# Minibinder mutations against a DUF7878 domain

The target is a DUF7878 domain-containing protein from Actinomycetes.

Target sequence: MRIDYHGINAADLRGSTIADYLVNIEADFELSDEAGVIYSEFAFPIAELARELARWIAQGEDVATDFSFSSLSFPEPGSVTITRSGSGWTAGSMFADDRTPAPVPWAVLARGIEGFVEDVRKDVAALGIDPSFIGATRD

Starting binder sequence: SLSKLEEFIKEMSGPYAKKVIERNESKLLELMKEDGIGEEEDEEEAAKILEELLIRVLKKSEEYAELRKKRAEERKKKQ

A model of the two together, with the target as the first chain:
């Protein structure tokens, strides 16, 4: 599982609360696996995704339930999903039901999520915004 | 301030707006608490902040609801 993005911006940001950041820090976003693109979206709430994934992965494999991205910007959850499938985990989206991505081990999943969260934290800081609201994937 | 939010919901999309608010209000209150908003200080100011956040959430949800409709139409054409 890979999460790529570009054009991160806070163009619509008008306040400085955590909720303002979750709603208004956006990027063009792509979720993919080794077979190709699963789901892509313009103006995606990339900082909110990073925060929710960081909180989810920090729980650890034994505690984690299925992930379904519950975003302030979407009327229903599921734009990004991560589901236990046998001994592994499958990334997906409710907007892309024609794909059945291969499961990956938790360790591989966690490494990808950690890299994504770190990248978003750095890019949010480059926008002049304190990235602490995103949290960390460890501790 | 609640009456302003209720009036805005009616203008936007009645049942849809109500569903979005009901789902997100508790998350917004938790986020406000994490920010320290409403901690025994100015309850009127906290209510104003919540109202403005809910309006922003409704606006964003409406934009993505339109995108979802377009994607559903595209899926039907593939069949």

Every structure and binding effect described here is computed, not measured.

## Asp35 to Ser and Arg75 to Tyr

Under these mutations, the predicted interface becomes weaker. Binder Asp35, in helix 2, normally rests against target Thr17 and Ile18 and hydrogen-bonds to the Ile18 backbone, while Arg75 in helix 3 has no stable partner. The candidate cannot be placed reliably. Serine may be too short for that backbone bond, although either mutation could be responsible.

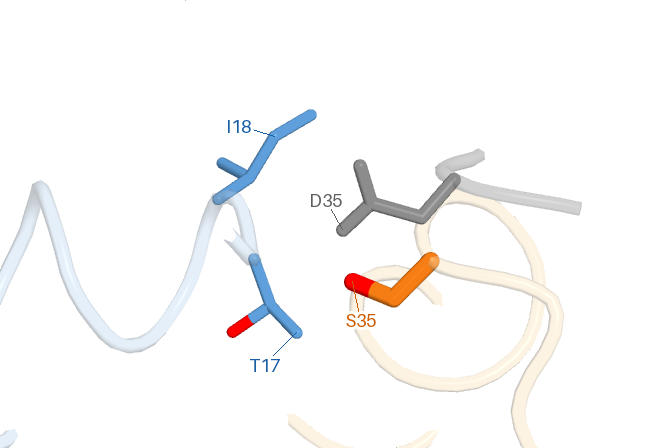
Asp35 to Ser near target Thr17 and Ile18, with the old side chain gray, the new one orange and target residues blue. The close-ups each come from a single predicted structure, whose polar contacts are dashed; the text follows the consensus of the predictions, so the two can differ.

## Arg75 to Gln

Following this mutation, the target is predicted to be bound about as well as by the incumbent, which remains the starting design. Neither side chain makes lasting contact with the target.

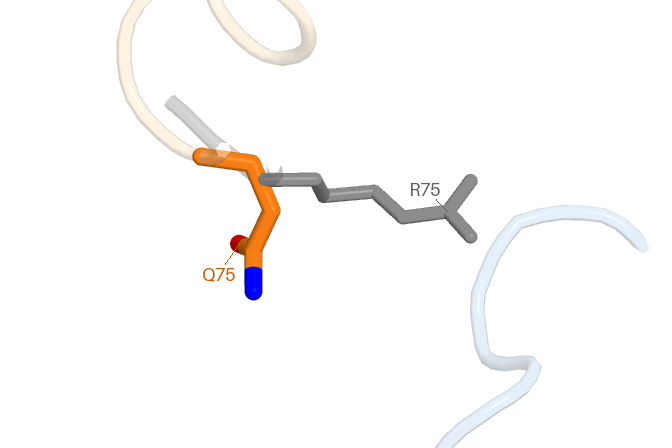
Arg75 to Gln, with the old binder overlaid on the new pose and no target residue close enough to draw.

## Glu34 to Met and Glu63 to Arg

Looking at this pair, the predicted binding verdict is favorable, and the candidate becomes the incumbent. Met34 in helix 2 still touches target Ile18 but gives up glutamate's salt bridge to target Arg51. In helix 3, Arg63 replaces an unengaged glutamate, pairing with target Glu26 and hydrogen-bonding to the target's Ala43 backbone. A positive charge plausibly suits this acidic neighborhood.

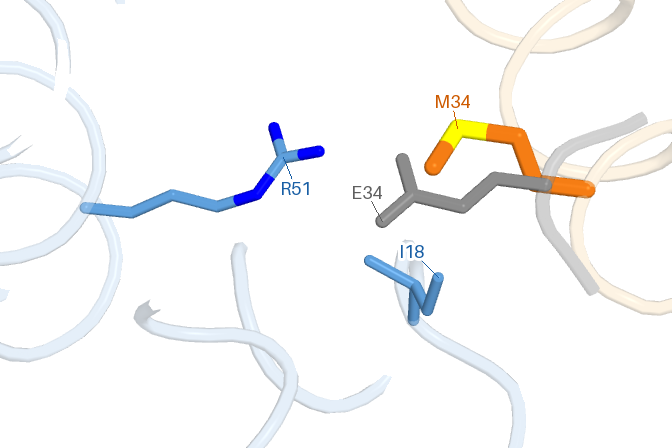
Glu34 to Met beside target Ile18 and Arg51.

## Ile37 to Ser

Summary for this mutation: a large predicted setback, so Ile37 stays. It sits in the loop after helix 2, against target Thr17, and with serine no dependable binding pose emerges. The branched, nonpolar side chain may both cover Thr17 and brace the loop.

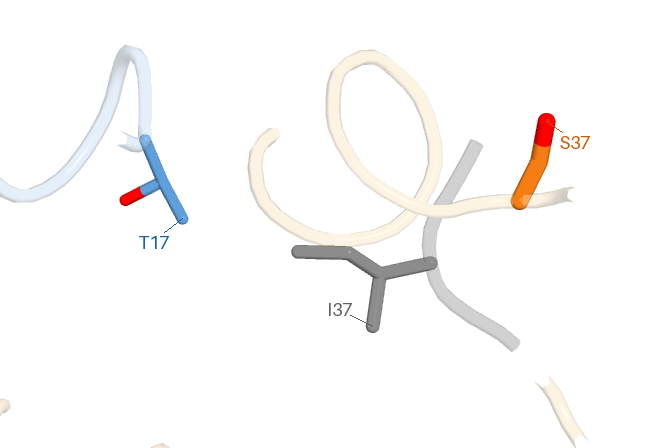
Ile37 to Ser beside target Thr17.

## Leu31 to Phe and Arg68 to Tyr

Predicted binding, given these mutations, drops, and neither is kept. Phe31 in helix 2 retains leucine's contacts with target Ile18, Ala19 and Leu22 and also reaches Arg51. Position 68 in helix 3 leaves target Phe95 for Glu76. Binder Lys27 comes off target Leu72, and binder Arg63 loses its backbone bond, suggesting that one or both rings disturb the fit.

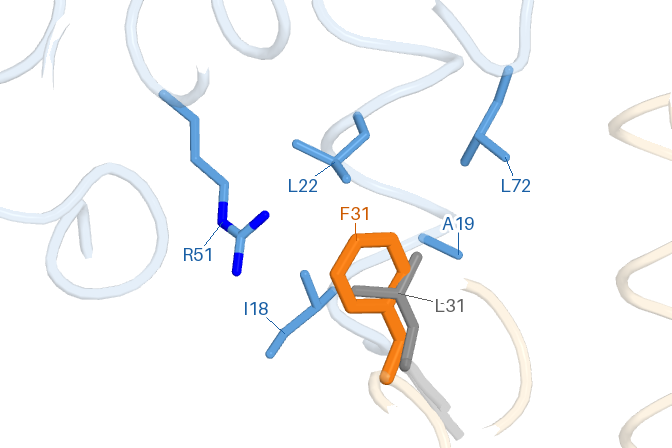
Leu31 to Phe among target Ile18, Ala19, Leu22, Arg51 and Leu72.

## Leu67 to Gly

Expected effect on affinity of this mutation: detrimental, so the incumbent stands. Leu67 only grazes target Glu41 and Phe42, and glycine has no steady contact. Some contacts form nearby, but binder Lys60 parts from target Asp12 and binder Arg63 from the target's Ala43 backbone. Glycine may loosen helix 3, which carries both.

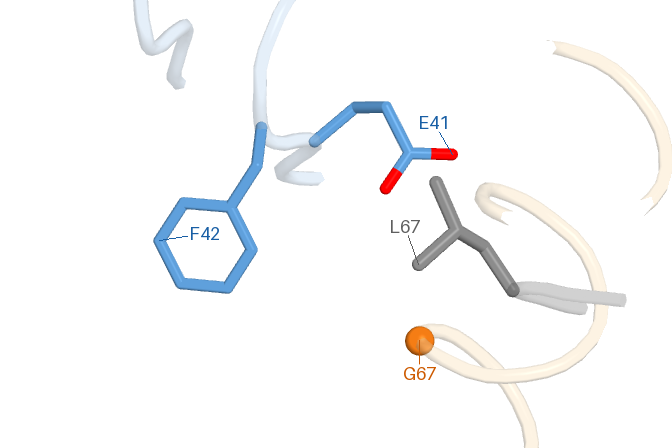
Leu67 to Gly near target Glu41 and Phe42.

## Lys19 to Asn and Lys27 to Tyr

Under these helix 2 mutations, the predicted interface becomes neither stronger nor weaker, and the lysines stay. Asn19 loses a salt bridge to target Glu76. Tyr27 gives up lysine's bonds to target Glu48 and the Ser70 backbone, but hydrogen-bonds to target Arg51 and still covers Leu72. The salt bridges appear replaceable.

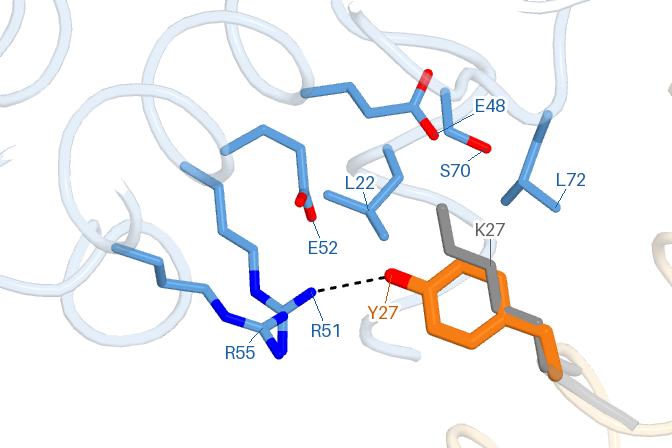
Lys27 to Tyr near target Glu48, Arg51, Ser70 and Leu72.

## Ser61 to Asn and Tyr64 to Gln

Following these helix 3 mutations, the target is predicted to be bound better than by the incumbent, and both carry forward. Ser61 only brushes the target's Leu72 to Pro75 loop, whereas Asn61 hydrogen-bonds to the Leu72 backbone and lies against Phe74 and Pro75. Gln64 keeps only target Phe74 from tyrosine's broad footprint. Asparagine's added reach may explain the gain, but neither mutation is tried alone.

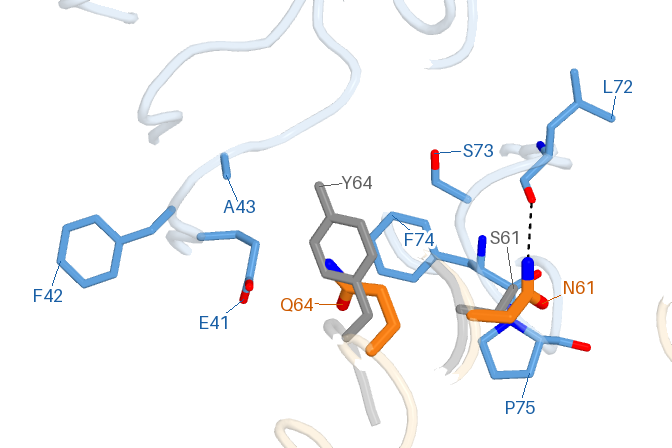
Ser61 to Asn and Tyr64 to Gln near target Ala43, Leu72, Phe74 and Pro75.

## Asn24 to Ser, Leu31 to Arg and Leu67 to Phe

Looking at these mutations, the predicted binding verdict is strongly unfavorable, and all are dropped. In the incumbent, binder Asn24 touches target Leu72, Leu31 covers target Ile18, Ala19 and Leu22, and Leu67 skims target Glu41. The candidate has no trustworthy pose. Putting a charge on Leu31's nonpolar patch is a likely cause, though the others may contribute.

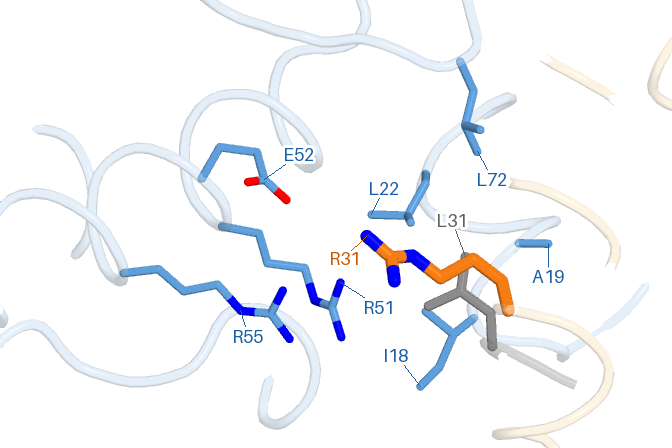
Leu31 to Arg near target Ile18, Ala19, Leu22 and Arg51.

## Leu31 to Met

Summary for this mutation: a large predicted setback, and leucine stays. Met31 keeps target Ala19 and Leu22 but trades Ile18 for Leu72, while binder Ile37 leaves target Thr17. New polar contacts from helix 3 do not compensate. Since methionine is also nonpolar, the site probably favors leucine's compact, branched shape.

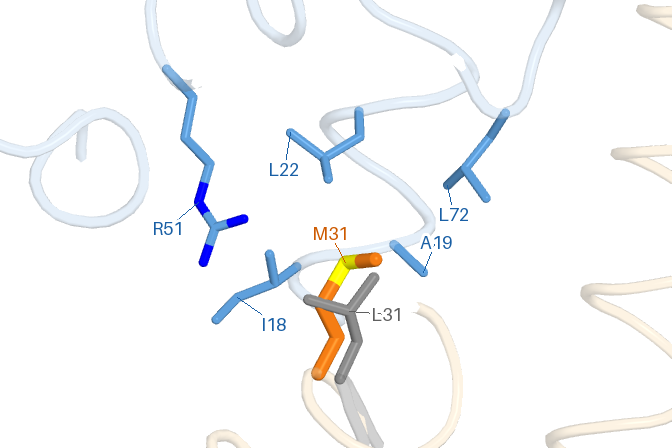
Leu31 to Met among target Ile18, Ala19, Leu22 and Leu72.

## Val57 to Ala and Lys60 to Gly

Predicted binding, given these helix 3 mutations, drops sharply, leaving the incumbent in place. Val57 normally touches target Leu72, while Lys60 forms salt bridges with target Asp12 and Glu26 and lies along Val23 and Ser73. With both shortened, the binder finds no convincing placement, presumably because packing and charge pairing disappear together.

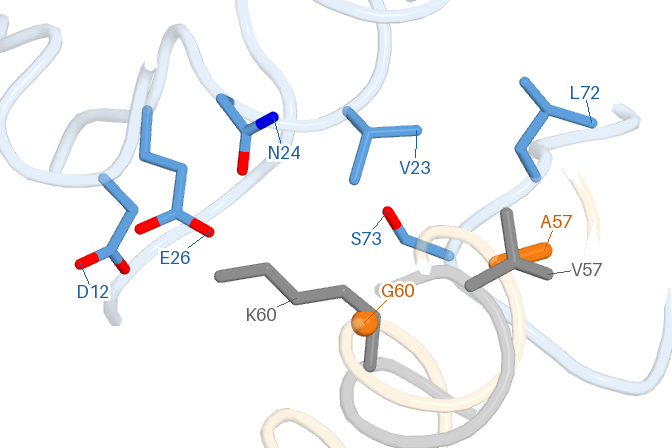
Val57 to Ala and Lys60 to Gly near target Asp12, Val23, Glu26 and Leu72.

## Arg63 to Asn and Arg71 to Tyr

Effect on affinity of these mutations: none expected, and neither is adopted. Asn63 loses the hydrogen bond that arginine currently makes to the target's Phe42 backbone. Farther along helix 3, Tyr71 replaces a salt bridge to target Glu41 with packing and a hydrogen bond. Binder Arg68 picks up a salt bridge to Glu41, possibly offsetting the losses.

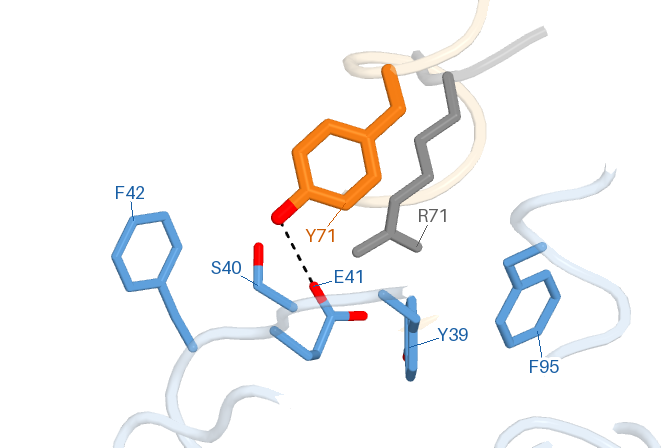
Arg71 to Tyr near target Ser40, Glu41 and Phe95.

## Arg23 to Trp, Leu31 to Asp and Arg63 to Phe

Under these mutations, the predicted interface becomes weaker, and the candidate is set aside. Trp23 in helix 2 preserves arginine's bond to the target's Pro75 backbone and adds contacts with Ser70 and Pro77. Asp31 pairs with target Arg51 but abandons Ala19 and Leu22, and Phe63 loses arginine's backbone bond. The binder shifts, making blame hard to assign, though lost nonpolar packing at position 31 is a plausible cost.

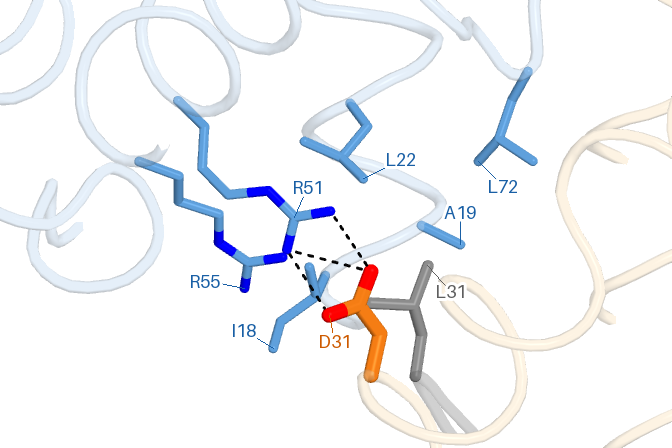
Leu31 to Asp near target Ile18, Ala19, Leu22 and Arg51.

## Met34 to Glu

Following this reversion, the target is predicted to be bound better than by the incumbent, so glutamate is kept. Glu34 still touches target Ile18 and restores the salt bridge to Arg51, while binder Arg63 regains the target's Ala43 backbone. This suggests that the earlier gain from Met34 with Arg63 came from the arginine.

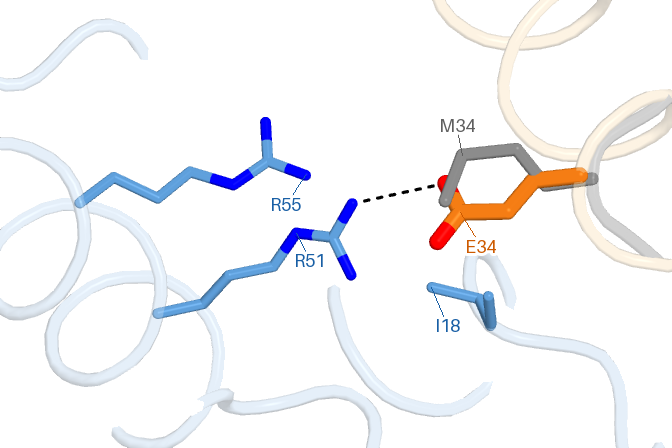
Met34 to Glu near target Ile18, Arg51 and Arg55.

## Gln64 to Trp and Arg68 to Ile

Looking at this pair, the predicted binding verdict is neutral, and the incumbent remains. Trp64 extends from target Phe74 to Glu41 and Ser73, and Ile68 adds target Pro75 to the existing Phe95 contact. Binder Arg75 reaches target Asp97, but binder Arg63 loses its backbone bond. Broader coverage brings no evident gain.

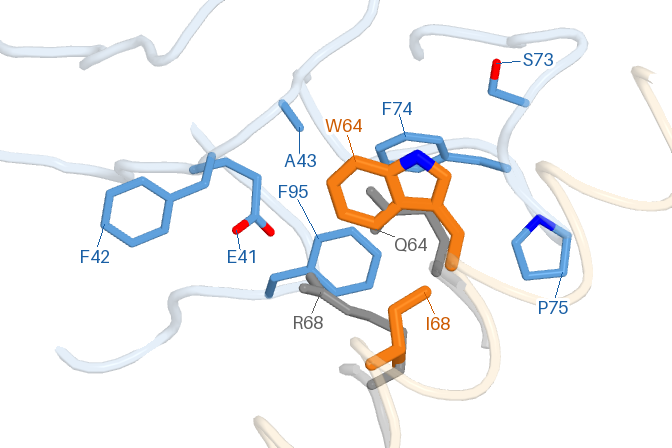
Gln64 to Trp and Arg68 to Ile near target Glu41, Phe74, Pro75 and Phe95.

## Lys27 to Arg and Asn61 to Met

Summary for these mutations: a large predicted setback, and neither is retained. Arg27 keeps lysine's contacts and adds a salt bridge to target Glu52. Met61 spreads along the target's Leu72 to Pro75 loop but cannot make asparagine's hydrogen bond to the Leu72 backbone. Leaving that backbone without its partner may be costly, although the contacts hardly explain so large a drop.

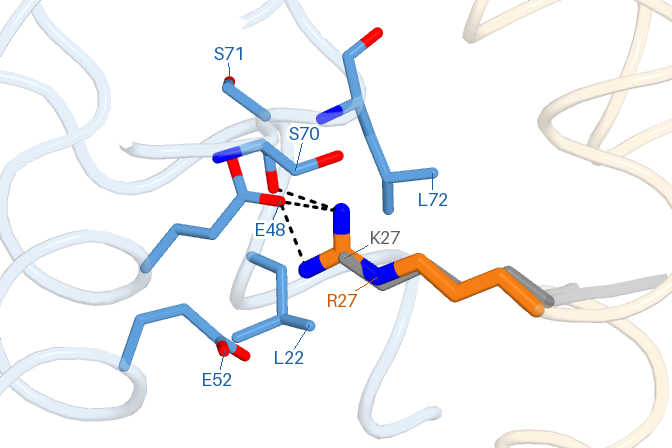
Lys27 to Arg near target Glu48, Glu52, Ser70 and Leu72.

## Lys60 to Tyr

Predicted binding, given this mutation, drops sharply, so lysine stays. Tyr60 still lies along target Val23 and Ser73 and hydrogen-bonds to Glu26 and the Ala43 backbone, but the salt bridges to Asp12 and Glu26 vanish. Binder Ile37, Leu53 and Arg63 also lose contacts. This acidic site seems to need a positive charge, which neither tyrosine nor glycine supplies.

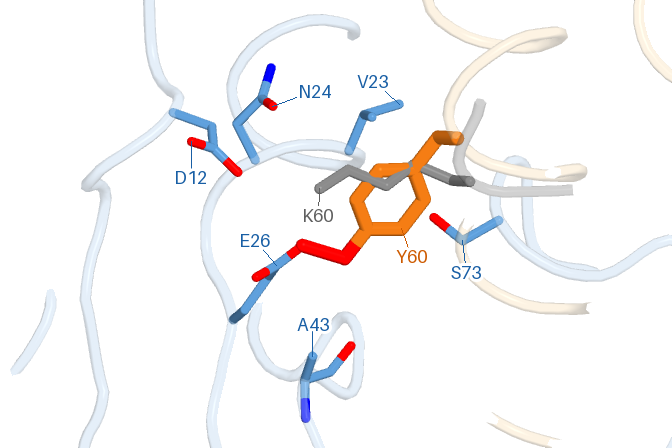
Lys60 to Tyr near target Asp12, Val23, Glu26 and Ala43.

## Arg56 to Gln, Ala65 to Ile and Arg68 to Leu

Expected effect on affinity of these helix 3 mutations: beneficial, making this candidate the incumbent. Gln56 removes a positive charge close to target Arg14 and hydrogen-bonds to target Asn24. Ile65 reaches target Pro75, where alanine has no steady contact, and Leu68 keeps target Phe95. Binder Arg75 also pairs with target Asp97. Reduced repulsion and added packing may both help, but their shares are unknown.

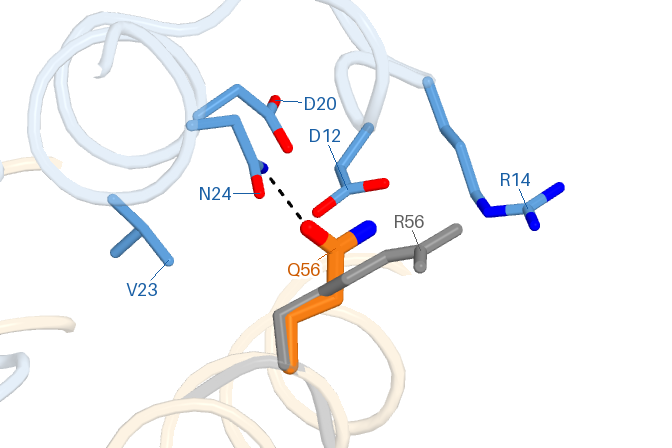
Arg56 to Gln near target Arg14, Asp20 and Asn24.

## Leu28 to Arg and Ile37 to Phe

Under these mutations, the predicted interface becomes much weaker, and both are discarded. Leu28 in helix 2 sits against target Leu72, which Arg28 scarcely reaches. Phe37 preserves the contact with target Thr17, while binder Leu53 leaves target Asp20. A charge replacing nonpolar packing is the likelier problem, though the ring may also fit the loop poorly.

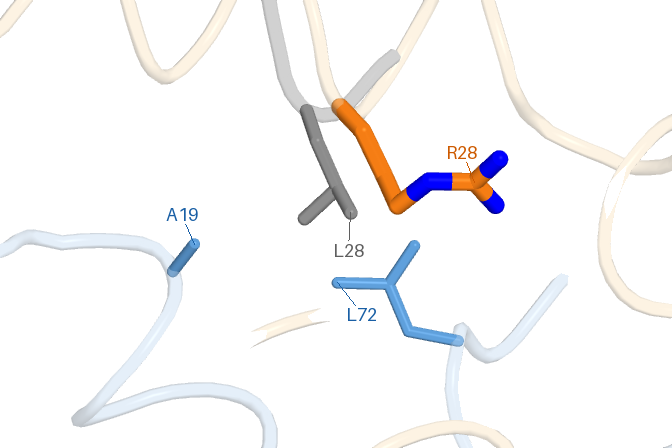
Leu28 to Arg near target Ala19 and Leu72.

## The final design and what the target favors

The best design overall is the candidate that introduces Gln56, Ile65 and Leu68, and it also carries Asn61, Arg63 and Gln64. It is predicted to bind far better than the starting design, with a confidently modelled interface.

Final binder sequence: SLSKLEEFIKEMSGPYAKKVIERNESKLLELMKEDGIGEEEDEEEAAKILEELLIQVLKKNERQIELLKKRAEERKKKQ

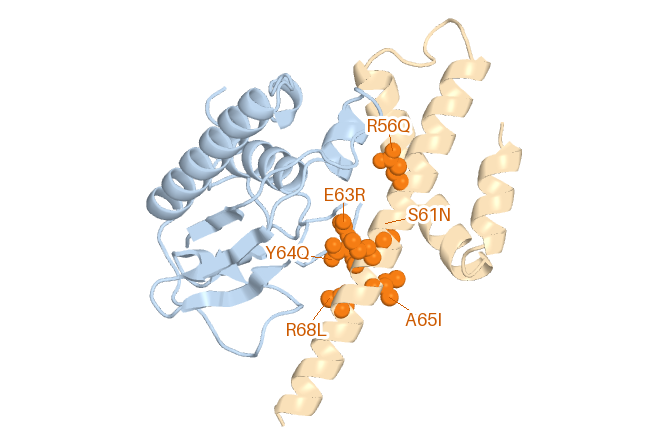
The final complex, with the target pale blue, the binder pale orange and side chains that differ from the start as orange spheres.

The predictions favor compact nonpolar side chains on the target's hydrophobic surfaces: binder Leu31 on Ala19 and Leu22, Ile37 on Thr17, and Leu28 and Val57 on Leu72. Binder Ile65 and Leu68 extend this packing to target Pro75 and Phe95, though their support comes from combined mutations.

Around that packing, the predictions favor matched charges, most clearly binder Lys60 between target Asp12 and Glu26 and binder Glu34 beside target Arg51. Binder Arg63 near target Glu26 appears helpful but less essential. Binder Asp35 and Asn61 suit the exposed backbone at target Ile18 and Leu72, and neutral Gln56 appears to suit the surface near target Arg14. Binder positions 19, 27, 64, 71 and 75 tolerate some variation.

The predictions argue against replacing binder Leu31, even with methionine, and against a small polar residue at 37, an uncharged residue at 60 or glycine in the interface stretch of helix 3. Extra contacts are a poor guide when they come at the cost of close nonpolar fit or a well-placed charge.